Biochemist: This site mixes acidic and polar side chains with a tryptophan and isoleucines, mostly on helices. How does an antibody cover the greasy parts while satisfying the charges beside them? The target is a barstar (barnase inhibitor) domain-containing protein from Cyanobacteriota.

Target: MEQITAQPGTKVFYLDGKKINSKQTFLKQAAEAMEIPTYFGANWDAFDECITDLTWCPAQRYVILYNHADIFAQAEPTQYQIALDILNSAKEYWEANHIPLKFLVINK

Starting antibody Fv: VH: QITLKESGPTLVKPTQTLTLTCTFSGFSLSTRLIYFSWIRQPPGKALEWLALIMDNDRKFNNPSLKSRLTVTKDTSKNQVVLTMTNMDPVDTATYYCARENLDFYFDYWGQGTLVTVSS VL: DIQMTQSPSSLSTSVGDRVTITCRASQGIYNIVAWYQQKPGKAPKLLIYEASNLQSGVASRFSGSGSGTDFTFTISSLQPEDVATYFCQQSKYNSTTFGQGTKLEIK

Here is the predicted structure of the unmutated complex.
């Protein structure tokens, strides 16, 4: 974990899953972690646009760390799956643009 | 220029299995996060959501019909397929396929196909 | 499962009148509501999303408001082409549900 985040040019976003039990709290925590200057709504379409933009925090690579994700997954399973689809799709998007993006679900 | 079109039988006998195909066009296969739903409307009644297929073939079915429904996607043919078992006259309805955004708002609909279930 | 109850079930009024249709959710759904128009023999058309946002290409006489459990859809000045059935939809939870519809006619 710490060695991945120590690489030069790496931007790390941390999602504290203890604070996340819904679409709304996920979007709030993600916006705070990513410092979204133009985040304008609590919806998935806006999040997808933001995670595939990131022009306000350019990096050579991105890492998203998401702990205690089971809380959201149990509370709103369909919404949780949408969040994962957006993150997986963003990973593919950035890899096609030669910028690695990883997301890691951790149990700590 | 995005289009969806439902195709399949218009008459089905009770107990038979219904298979409907939604053919879509007007967007690239490389387009991200394309979700599709099947929705039906019995004559004179409310819309009823049936099933959703997401990327990576993840699926969610209406719980009241869960065991009867199968949804698949064939990206090589630009098709989404609904299979519904054990049809009954109460299943007579216009069946729509629809594309939805990530927030489950249906922004594109097919024209619908009326499926009649009778002896 | 969240029920969406629309009122009224039908409405007959005059061109130029203000039309108001309401939807009540059986549980709080924040602003995660859409409104659709369905003309006879046609598929539904999305008009309003997230309770109050106008879909692209939709006339400005259509509007929506509300949050929590009570939602309102308004046509500010009814036009002849607005004869249709209107539905609300919730999509906050694991499955989406629709209201039973409001049939709008002109006197």
């Amino acid at each position: 974990m710490e060695q991945i985040t120590a690489q030069p040019g790496t931007k790390v976003f941390y999602l504290d899953g203890k604070k996340i039990n819904s679409k709304q709290t996920f979007l709030k925590q993600a916006a705070e972690a990513m410092e979204i200057p133009t985040y304008f709504g609590a919806n998935w379409d806006a999040f997808d646009e933001c995670i595939t933009d990131l022009t306000w925090c350019p990096a050579q690579r991105y890492v998203i760390l998401y702990n205690h994700a089971d809380i959201f997954a149990q509370a709103e399973p369909t919404q949780y799956q949408i969040a994962l689809d957006i993150l997986n799709s963003a990973k593919e998007y950035w890899e096609a643009n030669h910028i690695p993006l990883k997301f890691l679900v951790i149990n700590k | 220029q995005i289009t969806l079109k439902e195709s399949g039988p218009t008459l089905v006998k009770p107990t038979q299995t219904l298979t409907l195909t939604c053919t879509f066009s007007g967007f690239s296969l490389s387009t991200r996060l394309i979700y599709f739903s099947w929705i039906r409307q019995p004559p004179g009644k409310a819309l009823e959501w049936l099933a959703l297929i997401m990327d990576n073939d993840r699926k969610f079915n209406n719980p009241s019909l869960k065991s009867r429904l199968t949804v698949t996607k064939d990206t090589s043919k630009n098709q989404v397929v609904l299979t519904m078992t054990n049809m009954d006259p109460v299943d007579t309805a216009t069946y729509y396929c629809a594309r939805e955004n990530l927030d489950f708002y249906f922004d594109y609909w097919g024209q619908g196909t009326l499926v009649t279930v009778s002896s | 499962d969240i029920q969406m109850t629309q009122s009224p079930s039908s409405l007959s009024t005059s061109v130029g009148d203000r039309v108001t249709i309401t939807c009540r959710a059986s549980q709080g759904i924040y602003n995660i509501v859409a409104w659709y128009q369905q003309k006879p023999g046609k598929a539904p058309k999305l008009l309003i999303y997230e309770a109050s946002n106008l879909q692209s290409g939709v006339a400005s006489r259509f509007s929506g408001s509300g949050s929590g459990t009570d939602f309102t859809f308004t046509i500010s000045s009814l036009q002849p082409e607005d004869v249709a059935t209107y539905f609300c939809q919730q999509s906050k939870y694991n499955s989406t549900t629709f209201g039973q519809g409001t049939k709008l006619e002109i006197k």

Structural biologist: Every structure and outcome here is computed, with no measured affinity behind it. Numbering is sequential along each chain, not by an antibody scheme.

Biochemist: The first mutant has heavy L to R at position 33 and light I to N at position 32. The leucine rests against target D85, I86 and S89; the isoleucine grazes target K23 and Q24. Will the target be bound less tightly?

Structural biologist: No, more tightly, by prediction, so this becomes the parent, our running best. Heavy R33 forms a salt bridge with target D48 and hydrogen bonds to S89 and the D85 backbone. Light N32 hydrogen bonds to target Q24, while heavy Y35 loses its bond to target D85. Either edit could supply the gain.

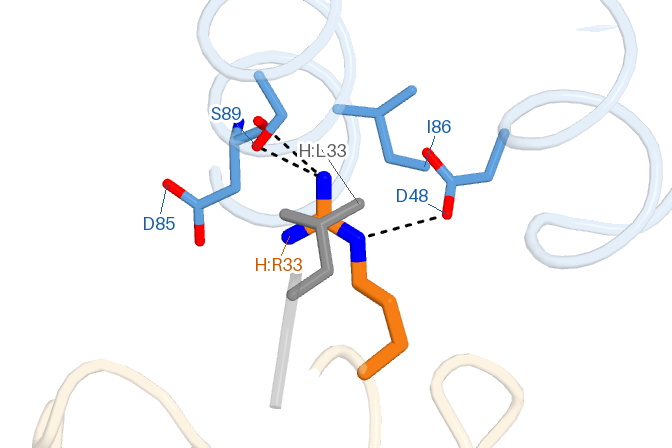
Heavy L to R at position 33, with the old side chain gray, the new orange, and target D48, D85, I86 and S89 blue. These views use one predicted model apiece and draw its polar contacts as dashes; the description keeps to bonds found in a majority of the models.

Biochemist: Is heavy R to H at position 33, replacing that partner of target D48, a gain-of-affinity edit?

Structural biologist: No, predicted affinity is about unchanged, and the parent stays. Histidine hydrogen bonds to target D48 and still touches I86, which may compensate for the salt bridge.

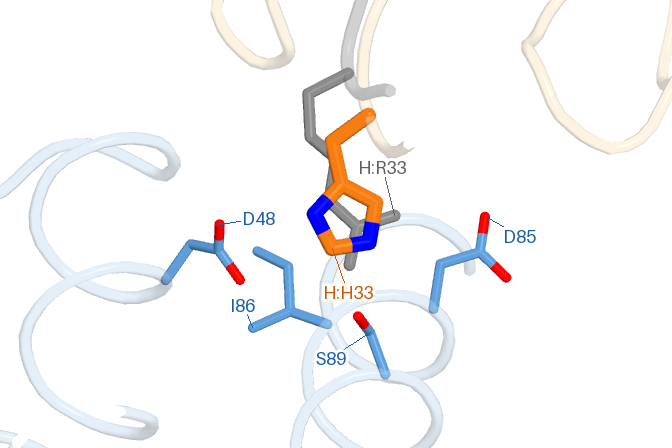
Heavy R to H at position 33, with target D48, D85, I86 and S89.

Biochemist: Light K92 pairs with target E76, and light N94 hydrogen bonds to target T78. Do K to L at position 92 and N to T at position 94 together tend to improve or spoil binding?

Structural biologist: They spoil predicted binding badly. No reliable pose emerges, so the new contacts are unknown. Losing those polar partnerships is a plausible cause.

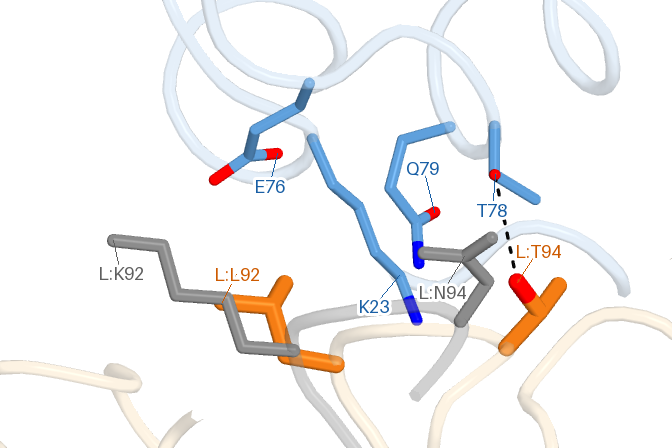
Light K to L at position 92 and N to T at position 94, with target E76, T78 and Q79.

Biochemist: Light Y30 lies against target S22 and Q24, and light N31 brushes that glutamine. Might Y to R at position 30 with N to I at position 31 bind more poorly?

Structural biologist: Yes, far poorer binding is expected, and the antibody cannot be placed with confidence. This CDR-L1 patch may provide useful packing or loop shape, though I cannot separate the edits.

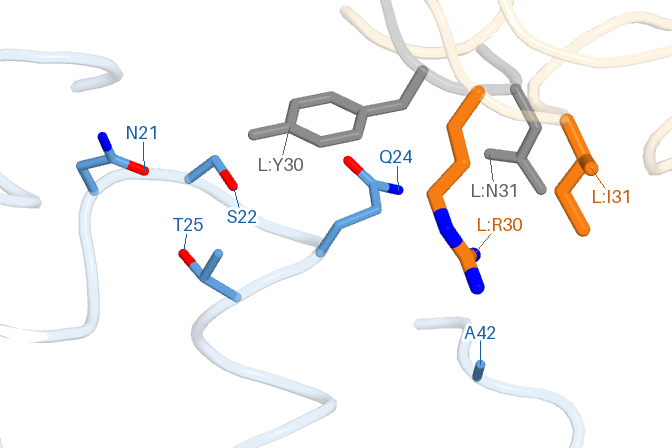
Light Y to R at position 30 and N to I at position 31, with target S22 and Q24.

Biochemist: Heavy M54 skims target T78 and I82; heavy R58 touches target Q81 and pairs with D85. If we swap in M to F at position 54 and R to A at position 58, does the binder hold on differently?

Structural biologist: Yes, its predicted hold weakens. Phenylalanine meets target T78, Q81 and I82, and alanine still touches Q81. But the salt bridge disappears and heavy D55 sits near target D85, so repulsion may outweigh the added packing.

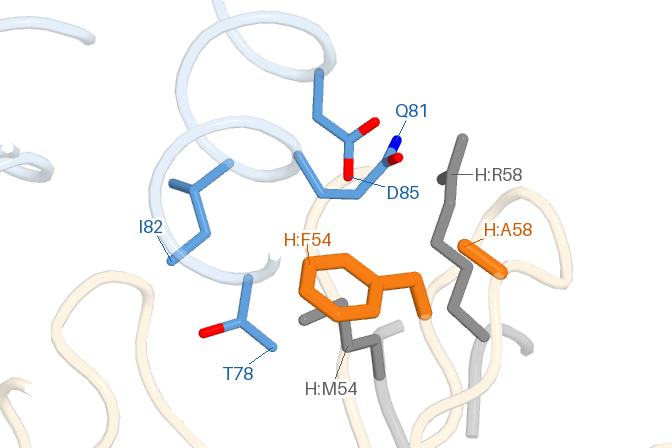
Heavy M to F at position 54 and R to A at position 58, with target T78, Q81, I82 and D85.

Biochemist: Heavy N101 only just reaches target D45. Will binding be less tight after N to Y at position 101?

Structural biologist: Yes, much less tight in the prediction, with no dependable pose. That slight contact doesn't explain it; perhaps tyrosine crowds or reshapes CDR-H3.

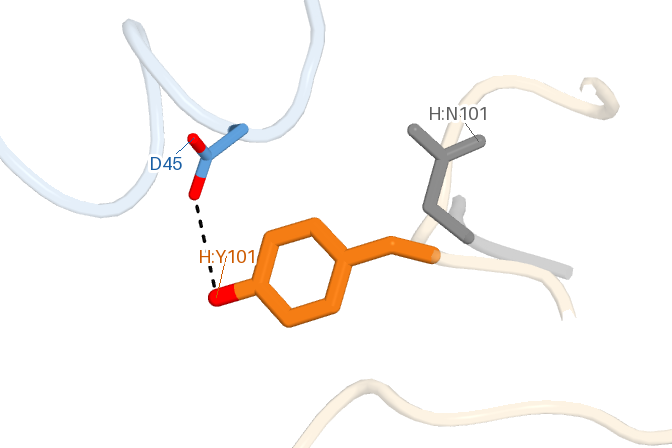
Heavy N to Y at position 101, with target D45.

Biochemist: Heavy D103 pairs with target K23 and hydrogen bonds to the W44 backbone, while heavy F104 covers target T78 and I82. Do D to H at position 103 and F to Q at position 104 gain affinity?

Structural biologist: No, they reduce computed affinity. Histidine finds no steady partner. Glutamine hydrogen bonds to target K23 and Q79, but heavy L102 leaves target I82 and I86. The new bonds probably cannot repay the lost salt bridge and packing.

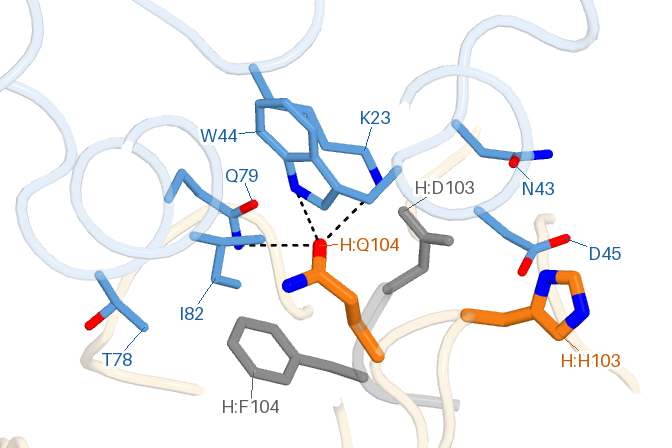
Heavy D to H at position 103 and F to Q at position 104, with target K23, W44, Q79 and I82.

Biochemist: Back to heavy R58, beside target Q81 and D85. Does R to H at position 58 help or harm binding?

Structural biologist: Seemingly neither, by prediction, so the parent stays. Histidine touches target Q81 and hydrogen bonds to it, perhaps offsetting the lost bridge to D85.

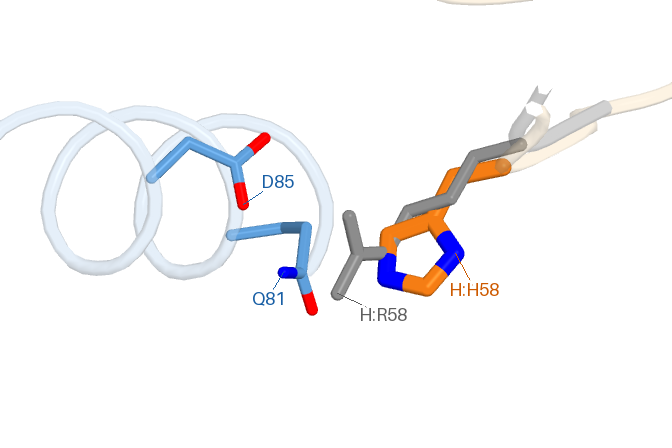
Heavy R to H at position 58, with target Q81 and D85.

Biochemist: Might heavy R to Q at position 58 with light Y to G at position 30 bind more poorly? That replaces the same arginine and the ring against target S22 and Q24.

Structural biologist: Yes, poorer binding is expected, and the pose is uncertain. Since heavy position 58 tolerates histidine, I suspect the missing tyrosine, but no mutant isolates it.

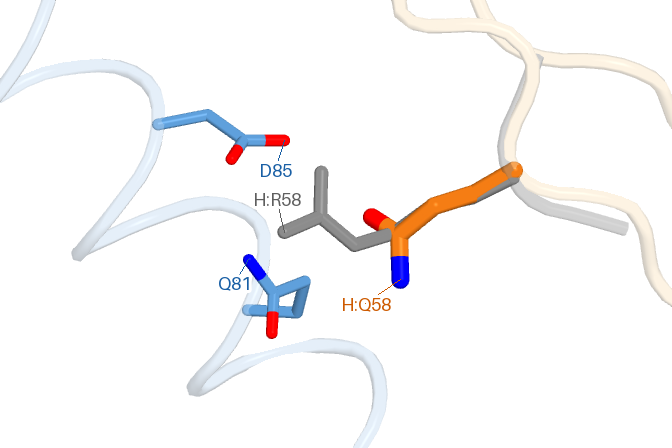
Heavy R to Q at position 58, with target Q81 and D85.

Biochemist: In the parent, heavy R32 hardly reaches target S89. With R to H at position 32, is the hold any different?

Structural biologist: Not really; the modelled hold is similar, and we keep the parent. Histidine hydrogen bonds to target D48, possibly gaining little over that carboxylate's bonds to water.

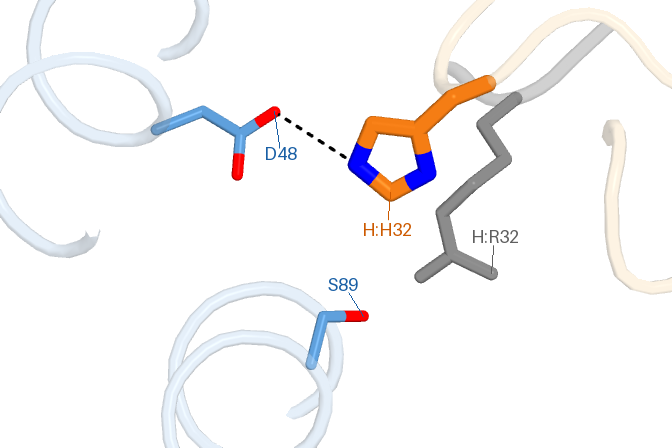
Heavy R to H at position 32, with target D48 and S89.

Biochemist: Heavy F104 sits against target T78 and I82. Will the target be bound less tightly after F to L at position 104?

Structural biologist: No, far more tightly, the prediction says, making this the new parent. Leucine keeps only the contact with target I82. A smaller hydrophobic side chain may fit more comfortably, but the contacts don't explain so large a gain.

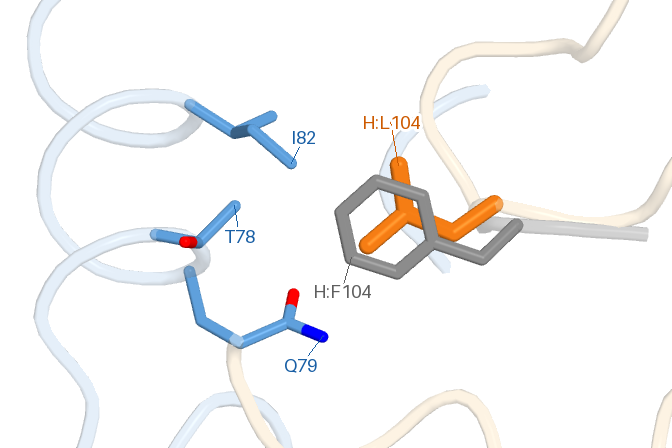
Heavy F to L at position 104, with target T78, Q79 and I82.

Biochemist: Heavy Y35 now leans on target I82. Is Y to D at position 35 a gain-of-affinity edit?

Structural biologist: No, predicted affinity falls. Aspartate makes no lasting contact, heavy M54 leaves target I82, and heavy F60 leaves target T78 and Q81. The ring probably supports its neighbours' packing.

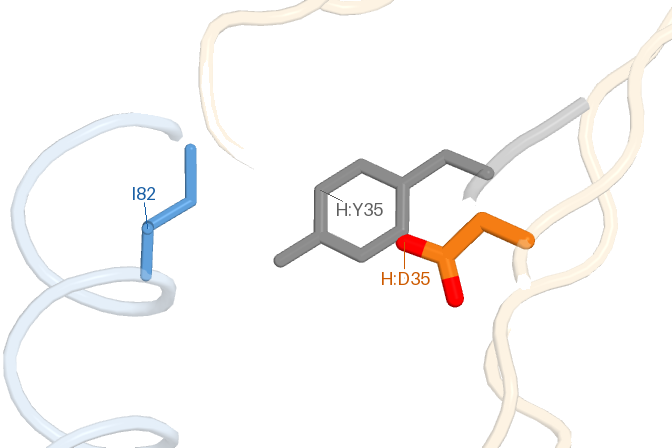
Heavy Y to D at position 35, with target I82.

Biochemist: Heavy L102 nestles among target W44, I82 and I86. Does L to D at position 102 tend to improve or spoil binding?

Structural biologist: It is predicted to spoil it severely, leaving no trustworthy pose. Burying a carboxylate in that greasy patch, near target D45 and D48, is likely costly.

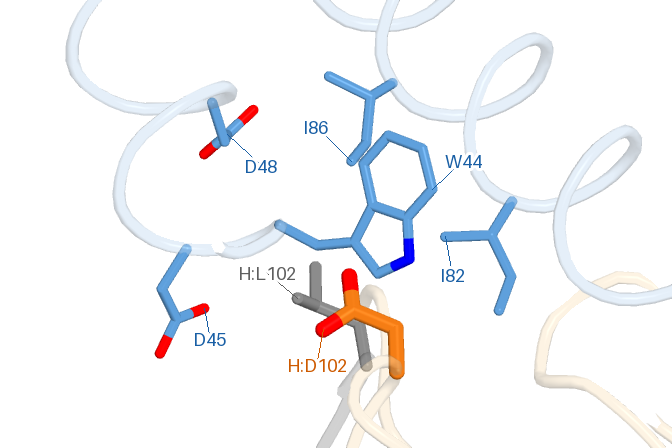
Heavy L to D at position 102, with target W44, D45, D48, I82 and I86.

Biochemist: Heavy R33 pairs with target D48, touches I86 and hydrogen bonds to S89. Might R to L at position 33 be expected to bind more poorly?

Structural biologist: No, it is predicted to bind better, and becomes the parent. Leucine lies against target D85, I86 and S89, and heavy Y35 regains its hydrogen bond to target D85. Together these may be worth more than the salt bridge. This hints that light N32 drove the first mutant's gain, although heavy position 104 has changed since.

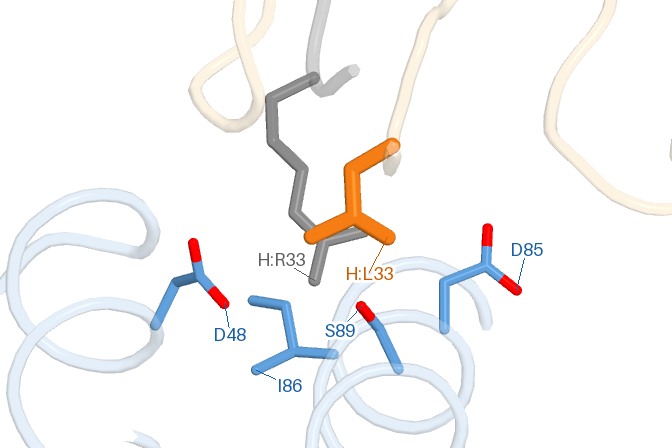
Heavy R to L at position 33, with target D48, D85, I86 and S89.

Biochemist: Heavy D55 sits near the like-charged target D85; light N94 touches target P77 and hydrogen bonds to T78. With heavy D to Y at position 55 and light N to L at position 94, does the hold change?

Structural biologist: Yes, the predicted hold is far weaker. Tyrosine merely grazes target D85 and S89, and leucine touches T78 without hydrogen bonding. Heavy R58 gains a bridge to target D85, but heavy Y35 loses target I82 and D85. Those losses probably outweigh any relief of repulsion.

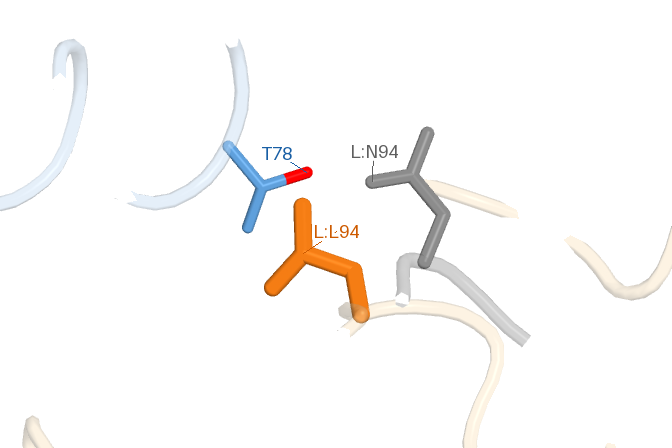
Light N to L at position 94, with target T78 and the old binder laid onto the new pose.

Biochemist: Which design comes out best overall?

Structural biologist: The current parent, which differs from the start by light I to N at position 32 and heavy F to L at position 104. It is predicted to bind far better than the start, with a confidently modelled interface.

Final design: VH: QITLKESGPTLVKPTQTLTLTCTFSGFSLSTRLIYFSWIRQPPGKALEWLALIMDNDRKFNNPSLKSRLTVTKDTSKNQVVLTMTNMDPVDTATYYCARENLDLYFDYWGQGTLVTVSS VL: DIQMTQSPSSLSTSVGDRVTITCRASQGIYNNVAWYQQKPGKAPKLLIYEASNLQSGVASRFSGSGSGTDFTFTISSLQPEDVATYFCQQSKYNSTTFGQGTKLEIK

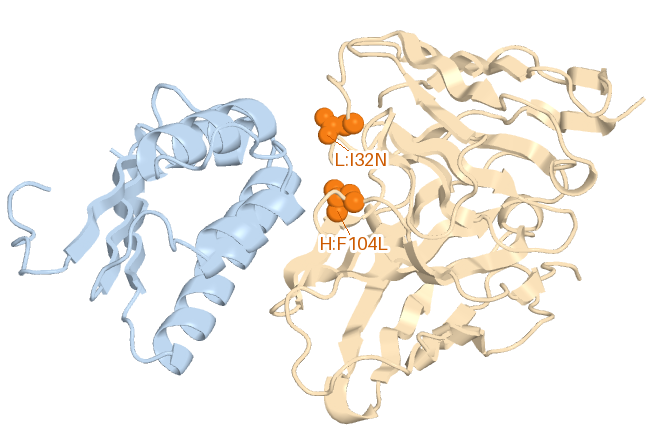
The whole final complex, with the target pale blue, the binder pale orange and side chains that differ from the start as orange spheres.

Biochemist: So what does this target want from a binder?

Structural biologist: The predictions favor a hydrophobic centre: leucines at heavy 33, 102 and 104 together cover target W44, I82 and I86, with heavy Y35 touching target I82 and bonding to D85. Around it they favor matched polar partners: heavy D103 and light N32 for target K23, light K92 for target E76, and light N94 for target T78, plus the ring of light Y30 against target Q24. Support for those outer positions comes from paired edits, so it is less certain. Heavy 32 and 58 accept arginine or histidine.

They disfavor aspartate at heavy 35 or 102, a bulky ring at heavy 101 or 104, and giving up the CDR-L3 polar contacts. Even on this acidic surface, an extra salt bridge need not beat a well-fitted leucine.